Mutating a nanobody against a Myxococcota thioredoxin family protein

Target, a thioredoxin family protein from Myxococcota: MADVELLYFPDCPNVPAAREQLARAFAAVGLAPHWTEVDMSAESVPEHARGYGSPTILIDRCEVTGVAPLGGSSCRVYAGSDLRGAPPLDVIVARLRIASDSGSAEGT

Starting nanobody, numbered sequentially along the chain: QVQLVESGGGLVQAGGSLRLSCAASGSISDFIFLGWYRQAPGKQRELVAAIFSSGRIYYADSVKGRFTLSRDNAKNTVYLQMNSLKPEDTAVYYCNVFTSTNYWGQGTQVTVSS

Structure prediction before any mutation:
């Protein structure tokens, strides 16, 4: 199964938009919602999740719009998205479909 | 630990109405996603309607304008009002709550006869 993570800072007003966009993306691929939320302000943040703004969606540890972690703690706005605080729906769906196909073995 | 119990399904003629209920036995105040899925025999489970923690409500295109999702927080219950039912709405309807874990009910059968 795809490893989906939502990286966020607790005070970011855009987190609800990211949650909605993720749930819509899972619905578009026919899956129940399934992701881990990572509070980037915590001391126990995994190394691969550090350096992103909020909100950020990773699928199999890759940021869905192709952005590298450049450091900082800013709130992100996404160009071309119908929910400007979240990545475009079609971008998430495409990445989720690729990850779901690659993660599935024949007969599972 | 949350348990979900659906009720309100049954047999109804096309054009009729049903109201589904989903009663939760534990706190769902921390939900991220709360909604209804349906699955017809031999078909994939599909999202019908959902409410997000933001308060925004989603409806699938096939039910938009006919189905209404609502909550009663005091009763810890979610409702799906289904109007203008069609034979194509025939399915088992499942309540789903996502927090950090998915919780599912056992499902309630809705059968729409022509």
């Amino acid at each position: 199964m795809a490893d989906v993570e939502l990286l966020y800072f607790p005070d970011c007003p855009n987190v609800p938009a990211a949650r909605e966009q993720l749930a819509r993306a899972f619905a578009a691929v026919g899956l129940a919602p399934h992701w881990t939320e990572v509070d980037m302000s915590a001391e126990s943040v995994p190394e691969h999740a550090r350096g992103y703004g909020s909100p950020t969606i990773l699928i199999d540890r890759c940021e869905v719009t192709g952005v590298a972690p450049l450091g900082g703690s800013s709130c992100r706005v996404y160009a071309g998205s119908d929910l400007r605080g979240a990545p475009p729906l079609d971008v998430i769906v495409a990445r989720l479909r690729i990850a779901s196909d690659s993660g599935s073995a024949e007969g599972t | 630990q949350v348990q979900l119990v659906e009720s309100g399904g049954g047999l109804v003629q096309a054009g009729g109405s049903l109201r589904l209920s989903c009663a939760a036995s534990g706190s769902i105040s921390d939900f991220i996603f709360l909604g209804w899925y349906r699955q017809a025999p031999g078909k994939q489970r599909e999202l019908v309607a959902a409410i997000f923690s933001s308060g925004r409500i989603y409806y699938a295109d096939s039910v938009k304008g006919r189905f209404t999702l609502s909550r009663d927080n005091a009763k810890n219950t979610v409702y799906l009002q289904m109007n203008s039912l069609k034979p194509e709405d025939t399915a088992v309807y499942y309540c789903n709550v996502f927090t950090s874990t998915n919780y599912w009910g056992q499902g309630t059968q809705v059968t729409v006869s022509s």

The structures and binding effects here, however plausible, were computed and not measured.

1. With I32F+R56F, predicted binding appeared diminished. Originally, I32 in CDR1 rested against target R19, W35 and E37, while R56 in CDR2 formed a salt bridge with target E20. Phenylalanine adds bulk at the first site and removes the charge at the second. The candidate could not be placed reliably, and either mutation may be responsible.

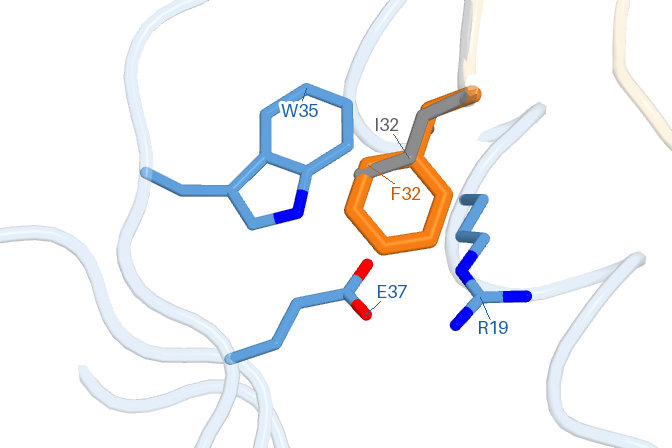
I32F overlaid on the earlier pose near target R19, W35 and E37, with the old side chain gray, the new one orange and target residues blue. Here and below, any dashes link polar atoms that lie close in one sampled model; the discussion ignores those that don't recur across predictions.

2. Under I32F+N102D, modelled binding was worse. N102 in CDR3 had hydrogen-bonded to the backbone of target P33, and aspartate lacks its amide donor. No dependable pose emerged. I32F had now featured in both setbacks, but never alone.

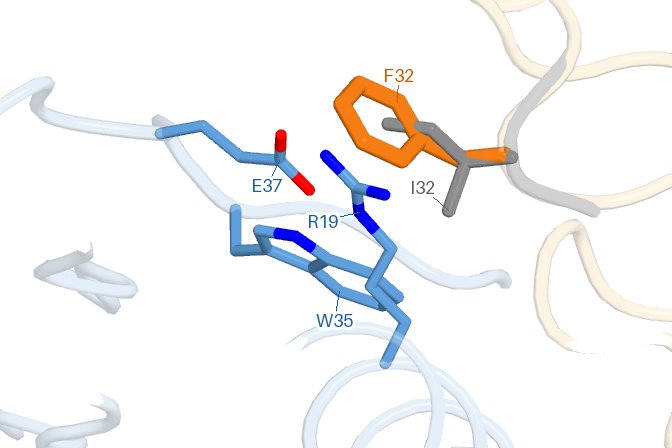
I32F overlaid on the earlier pose beside target R19, W35 and E37.

3. F52Y against the current lead gave the predicted advantage to the lead. F52 in CDR2 lay against E20 and A23 on a target helix. The added hydroxyl may be hard to accommodate there, though the variant's placement was too uncertain to tell.

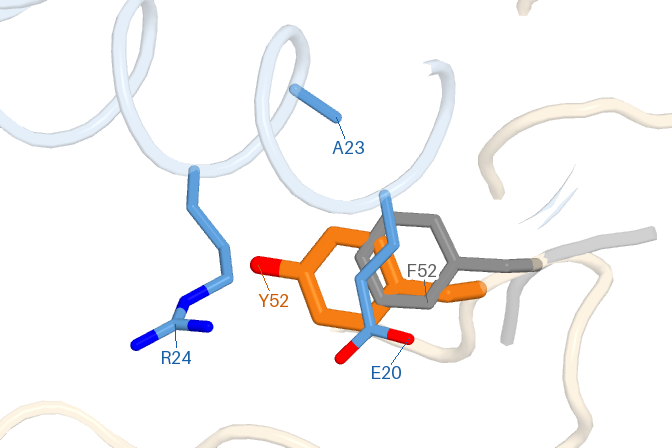
F52Y with target E20, A23 and R24.

4. The computed effect of R56H on binding was roughly neutral, and the starting design stayed in front. Histidine is shorter than arginine and mostly uncharged, making it a poor substitute in the salt bridge to target E20. With no trustworthy pose, the contacts do not explain the tie.

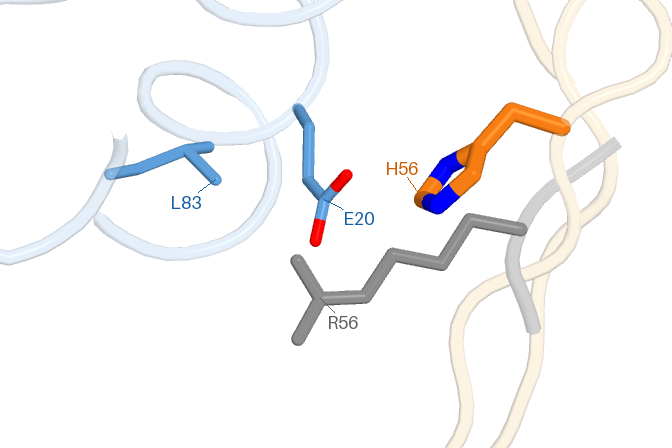
R56H with target E20 and L83.

5. With S53A, predicted binding appeared enhanced, making this the current lead. This CDR2 position only grazed the target, at R19 before and E20 after, but the pose shifted. Binder S54 gained a hydrogen bond to target E20, and binder F52 and R56 now leaned on target R24. Meanwhile, binder I32 lost target E37 and binder F98 lost target H34. The benefit probably came from reseating CDR2 on the helix.

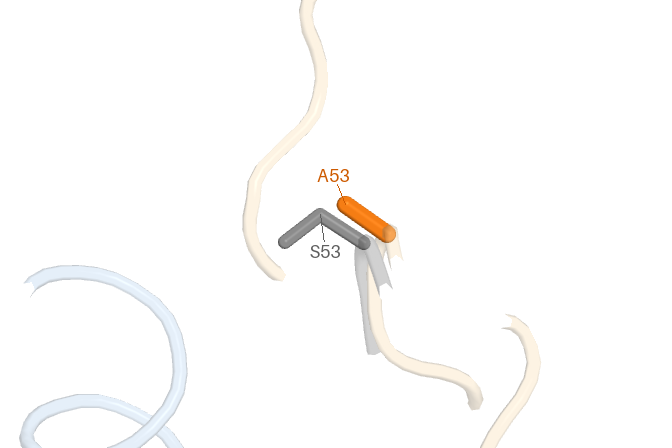
S53A, with the old binder overlaid on the new pose and no target residue close enough to draw.

6. Under I32V+F33Y, binding was predicted to be worse. The shorter valine kept target R19 but no longer reached W35, while the tyrosine beside it in CDR1 retained phenylalanine's contacts with target A23 and P33. Either the lost packing or a hydroxyl near nonpolar residues could account for the drop.

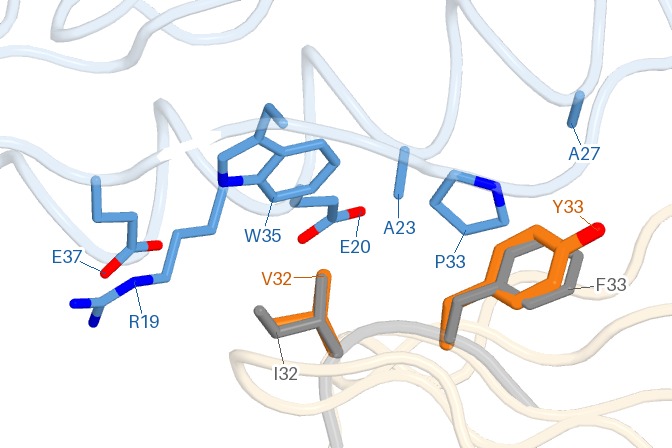
I32V+F33Y with target residues including R19, A23, P33 and W35.

7. Comparing R56I with the current lead, the prediction favored the lead by a wide margin. Arginine had paired with target E20 and packed along target R24, despite their like charges. Isoleucine is short, branched and nonpolar, and gave no reliable pose. Given histidine's earlier tie, losing polarity may matter more than losing the charge itself.

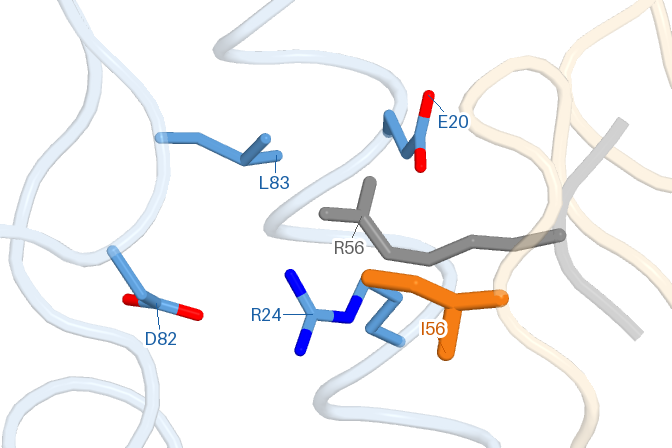
R56I with target E20, R24, D82 and L83.

8. The modelled effect of S54R on binding was unfavorable. Arginine might seem a natural partner for target E20, but this CDR2 serine already hydrogen-bonded to it through both backbone and side chain. A long residue probably cannot keep that close geometry, although the new pose was uncertain.

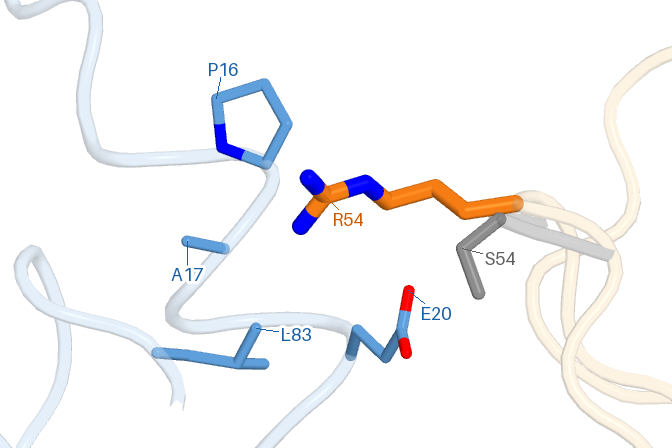
S54R with target P16, A17, E20 and L83.

9. With F52N, predicted binding appeared sharply diminished. The ring had covered target E20, A23 and R24, whereas the small, polar asparagine yielded no credible placement. Together with F52Y, this suggests that the helix face prefers a broad, wholly nonpolar side chain.

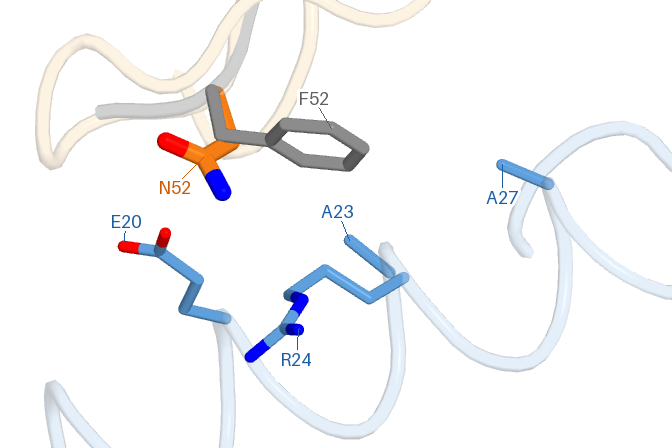
F52N overlaid on the earlier pose near target E20, A23, R24 and A27.

10. Under R56Y, computed binding was worse. Tyrosine preserved the packing on target R24 but lost the salt bridge to E20, and binder F33 came away from target A23. Packing alone did not seem to replace what arginine offered.

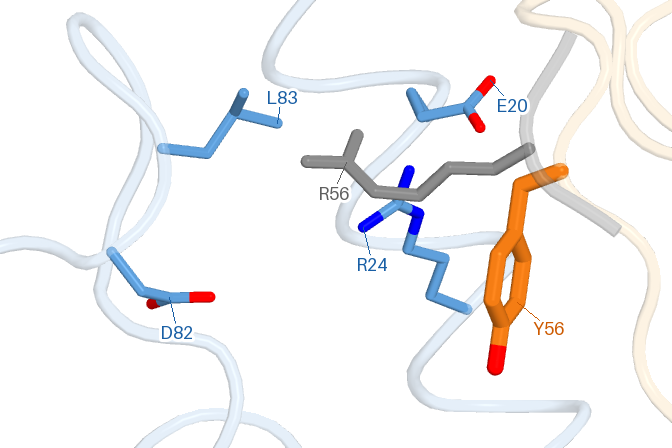
R56Y with target E20, R24, D82 and L83.

11. Between I32L+F33Y and the current lead, the predicted edge went to the lead. Leucine still touched target R19 and W35, and tyrosine still touched target A23 and P33, so the contacts leave the drop unexplained. F33Y, shared with candidate 6, is a suspect but was not tested alone.

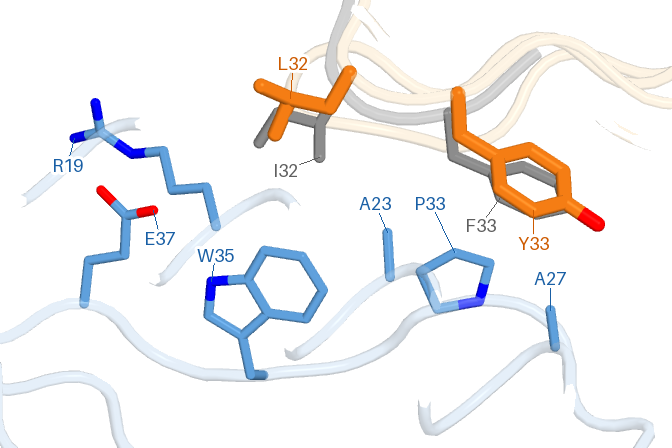
I32L+F33Y with target residues including R19, A23, P33 and W35.

12. The predicted effect of N102V on binding was strongly unfavorable. Valine's side chain cannot make asparagine's hydrogen bond to the backbone of target P33, and the candidate found no convincing pose. That bond may help anchor CDR3.

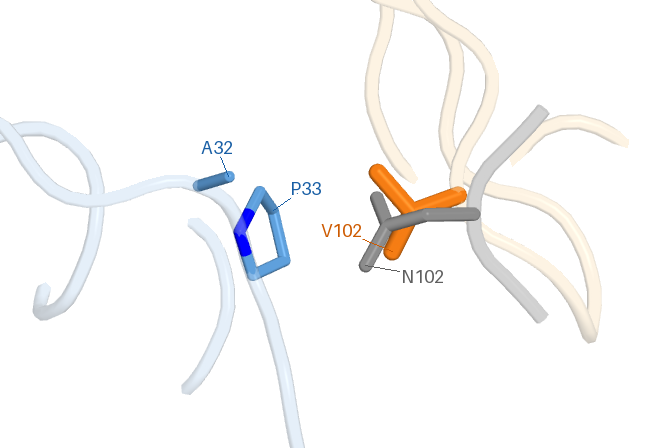
N102V with target A32 and P33.

13. With N102D alone, modelled binding appeared greatly diminished, again without a reliable pose. Aspartate nearly matches asparagine in shape, but proline has no backbone NH, so target P33 offers only a carbonyl acceptor. Both replacements at this position point to a need for a hydrogen-bond donor.

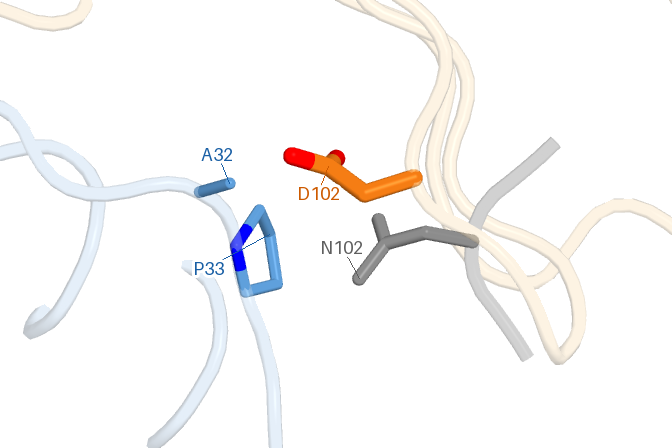
N102D with target A32 and P33.

14. Under F98G, binding was predicted to be much worse. This CDR3 ring had sat against target P33 and W35, both good partners for an aromatic. Glycine removes that surface and may also loosen the loop. The resulting placement was uncertain.

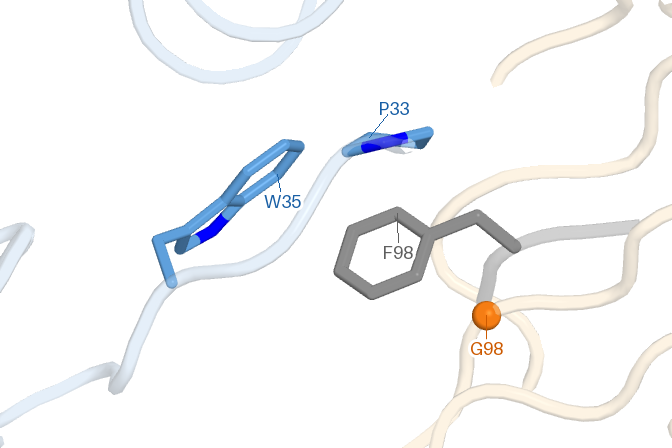
F98G with target P33 and W35.

15. Setting S54H against the current lead, the prediction heavily favored the lead. Serine's hydrogen bonds to target E20 gave way to an unresolved pose. Histidine can hydrogen-bond too, so, as with arginine, size is the likelier problem.

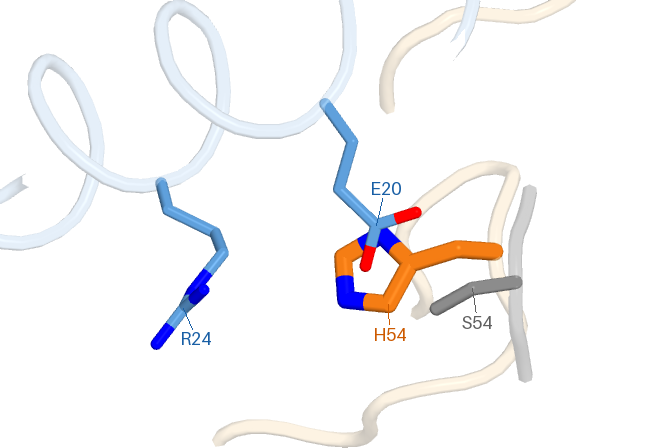
S54H overlaid on the earlier pose near target E20 and R24.

16. The computed effect of D30G+S100G on binding was favorable, and both mutations joined S53A in the current lead. Neither position, in CDR1 and CDR3 respectively, touched the target consistently before or after. Glycine may let the loops settle differently, but the contacts neither explain the gain nor show which mutation produced it.

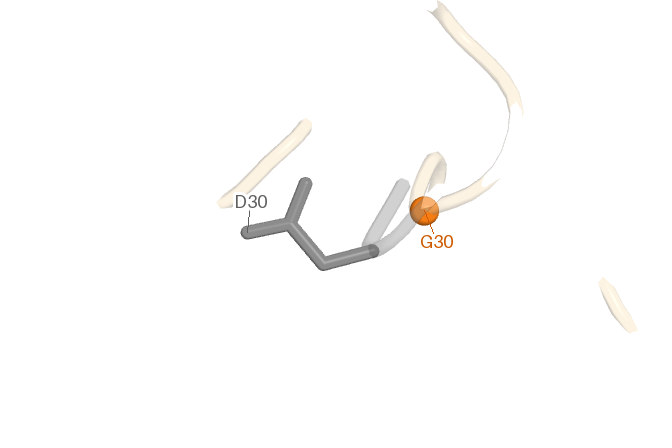
D30G, with no target residue close enough to draw.

17. With F33L, predicted binding appeared greatly enhanced, and this became the current lead. Leucine kept target P33 and gave up A23. In the framework, binder Y37 gained packing on target L31, while binder L47 packed on target G30 and formed a backbone-to-backbone hydrogen bond with it. The smaller side chain probably let the framework move closer to this target loop.

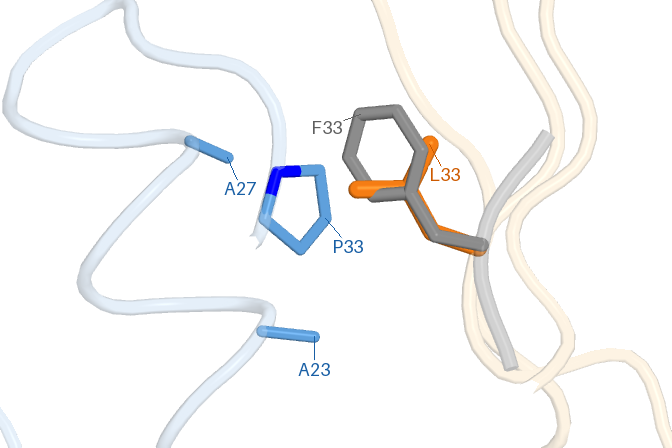
F33L with target A23, A27 and P33.

The best design overall was D30G+F33L+S53A+S100G, with a confidently modelled interface and far better predicted binding than the start.

Final sequence: QVQLVESGGGLVQAGGSLRLSCAASGSISGFILLGWYRQAPGKQRELVAAIFASGRIYYADSVKGRFTLSRDNAKNTVYLQMNSLKPEDTAVYYCNVFTGTNYWGQGTQVTVSS

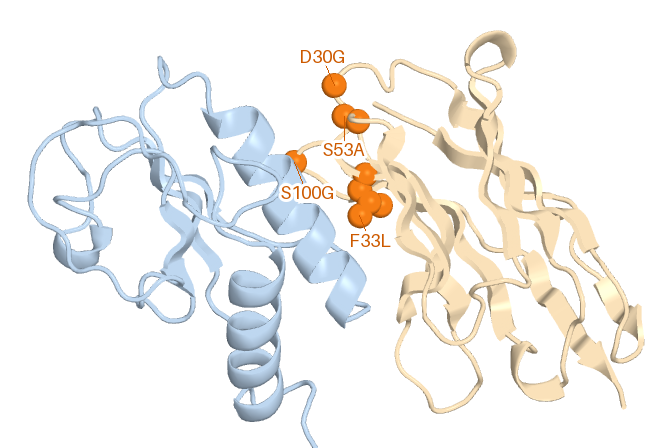
The final complex, with the target pale blue, the binder pale orange and side chains that differ from the start as orange spheres.

On the target's helix, the predictions favor a nonpolar aromatic at binder position 52, covering target E20, A23 and R24. Around target E20, they favor a small hydrogen-bonding serine at binder 54 and a polar residue at 56, where arginine supplied a salt bridge and histidine roughly tied in the starting design. Alanine was preferred to serine at 53. Binder I32 against target R19 and binder Y58 against target A27 and A28 complete this side.

Along the target stretch from G30 to W35, the predictions favor an aromatic at binder 98, a hydrogen-bond donor at 102 and leucine over phenylalanine at 33. The binder's framework also contributes, with Y37 and L47 bonding to the target backbone and W104 resting on target A32, though these positions were never varied. Glycines at binder 30 and 100 were favored as a pair.

The predictions argue against polar groups at binder 52, bulk at 54, hydrophobic replacements at 56, stripping the ring from 98 and losing the donor at 102. Replacements for I32, and tyrosine at 33, fared poorly too, but were only tried in combinations.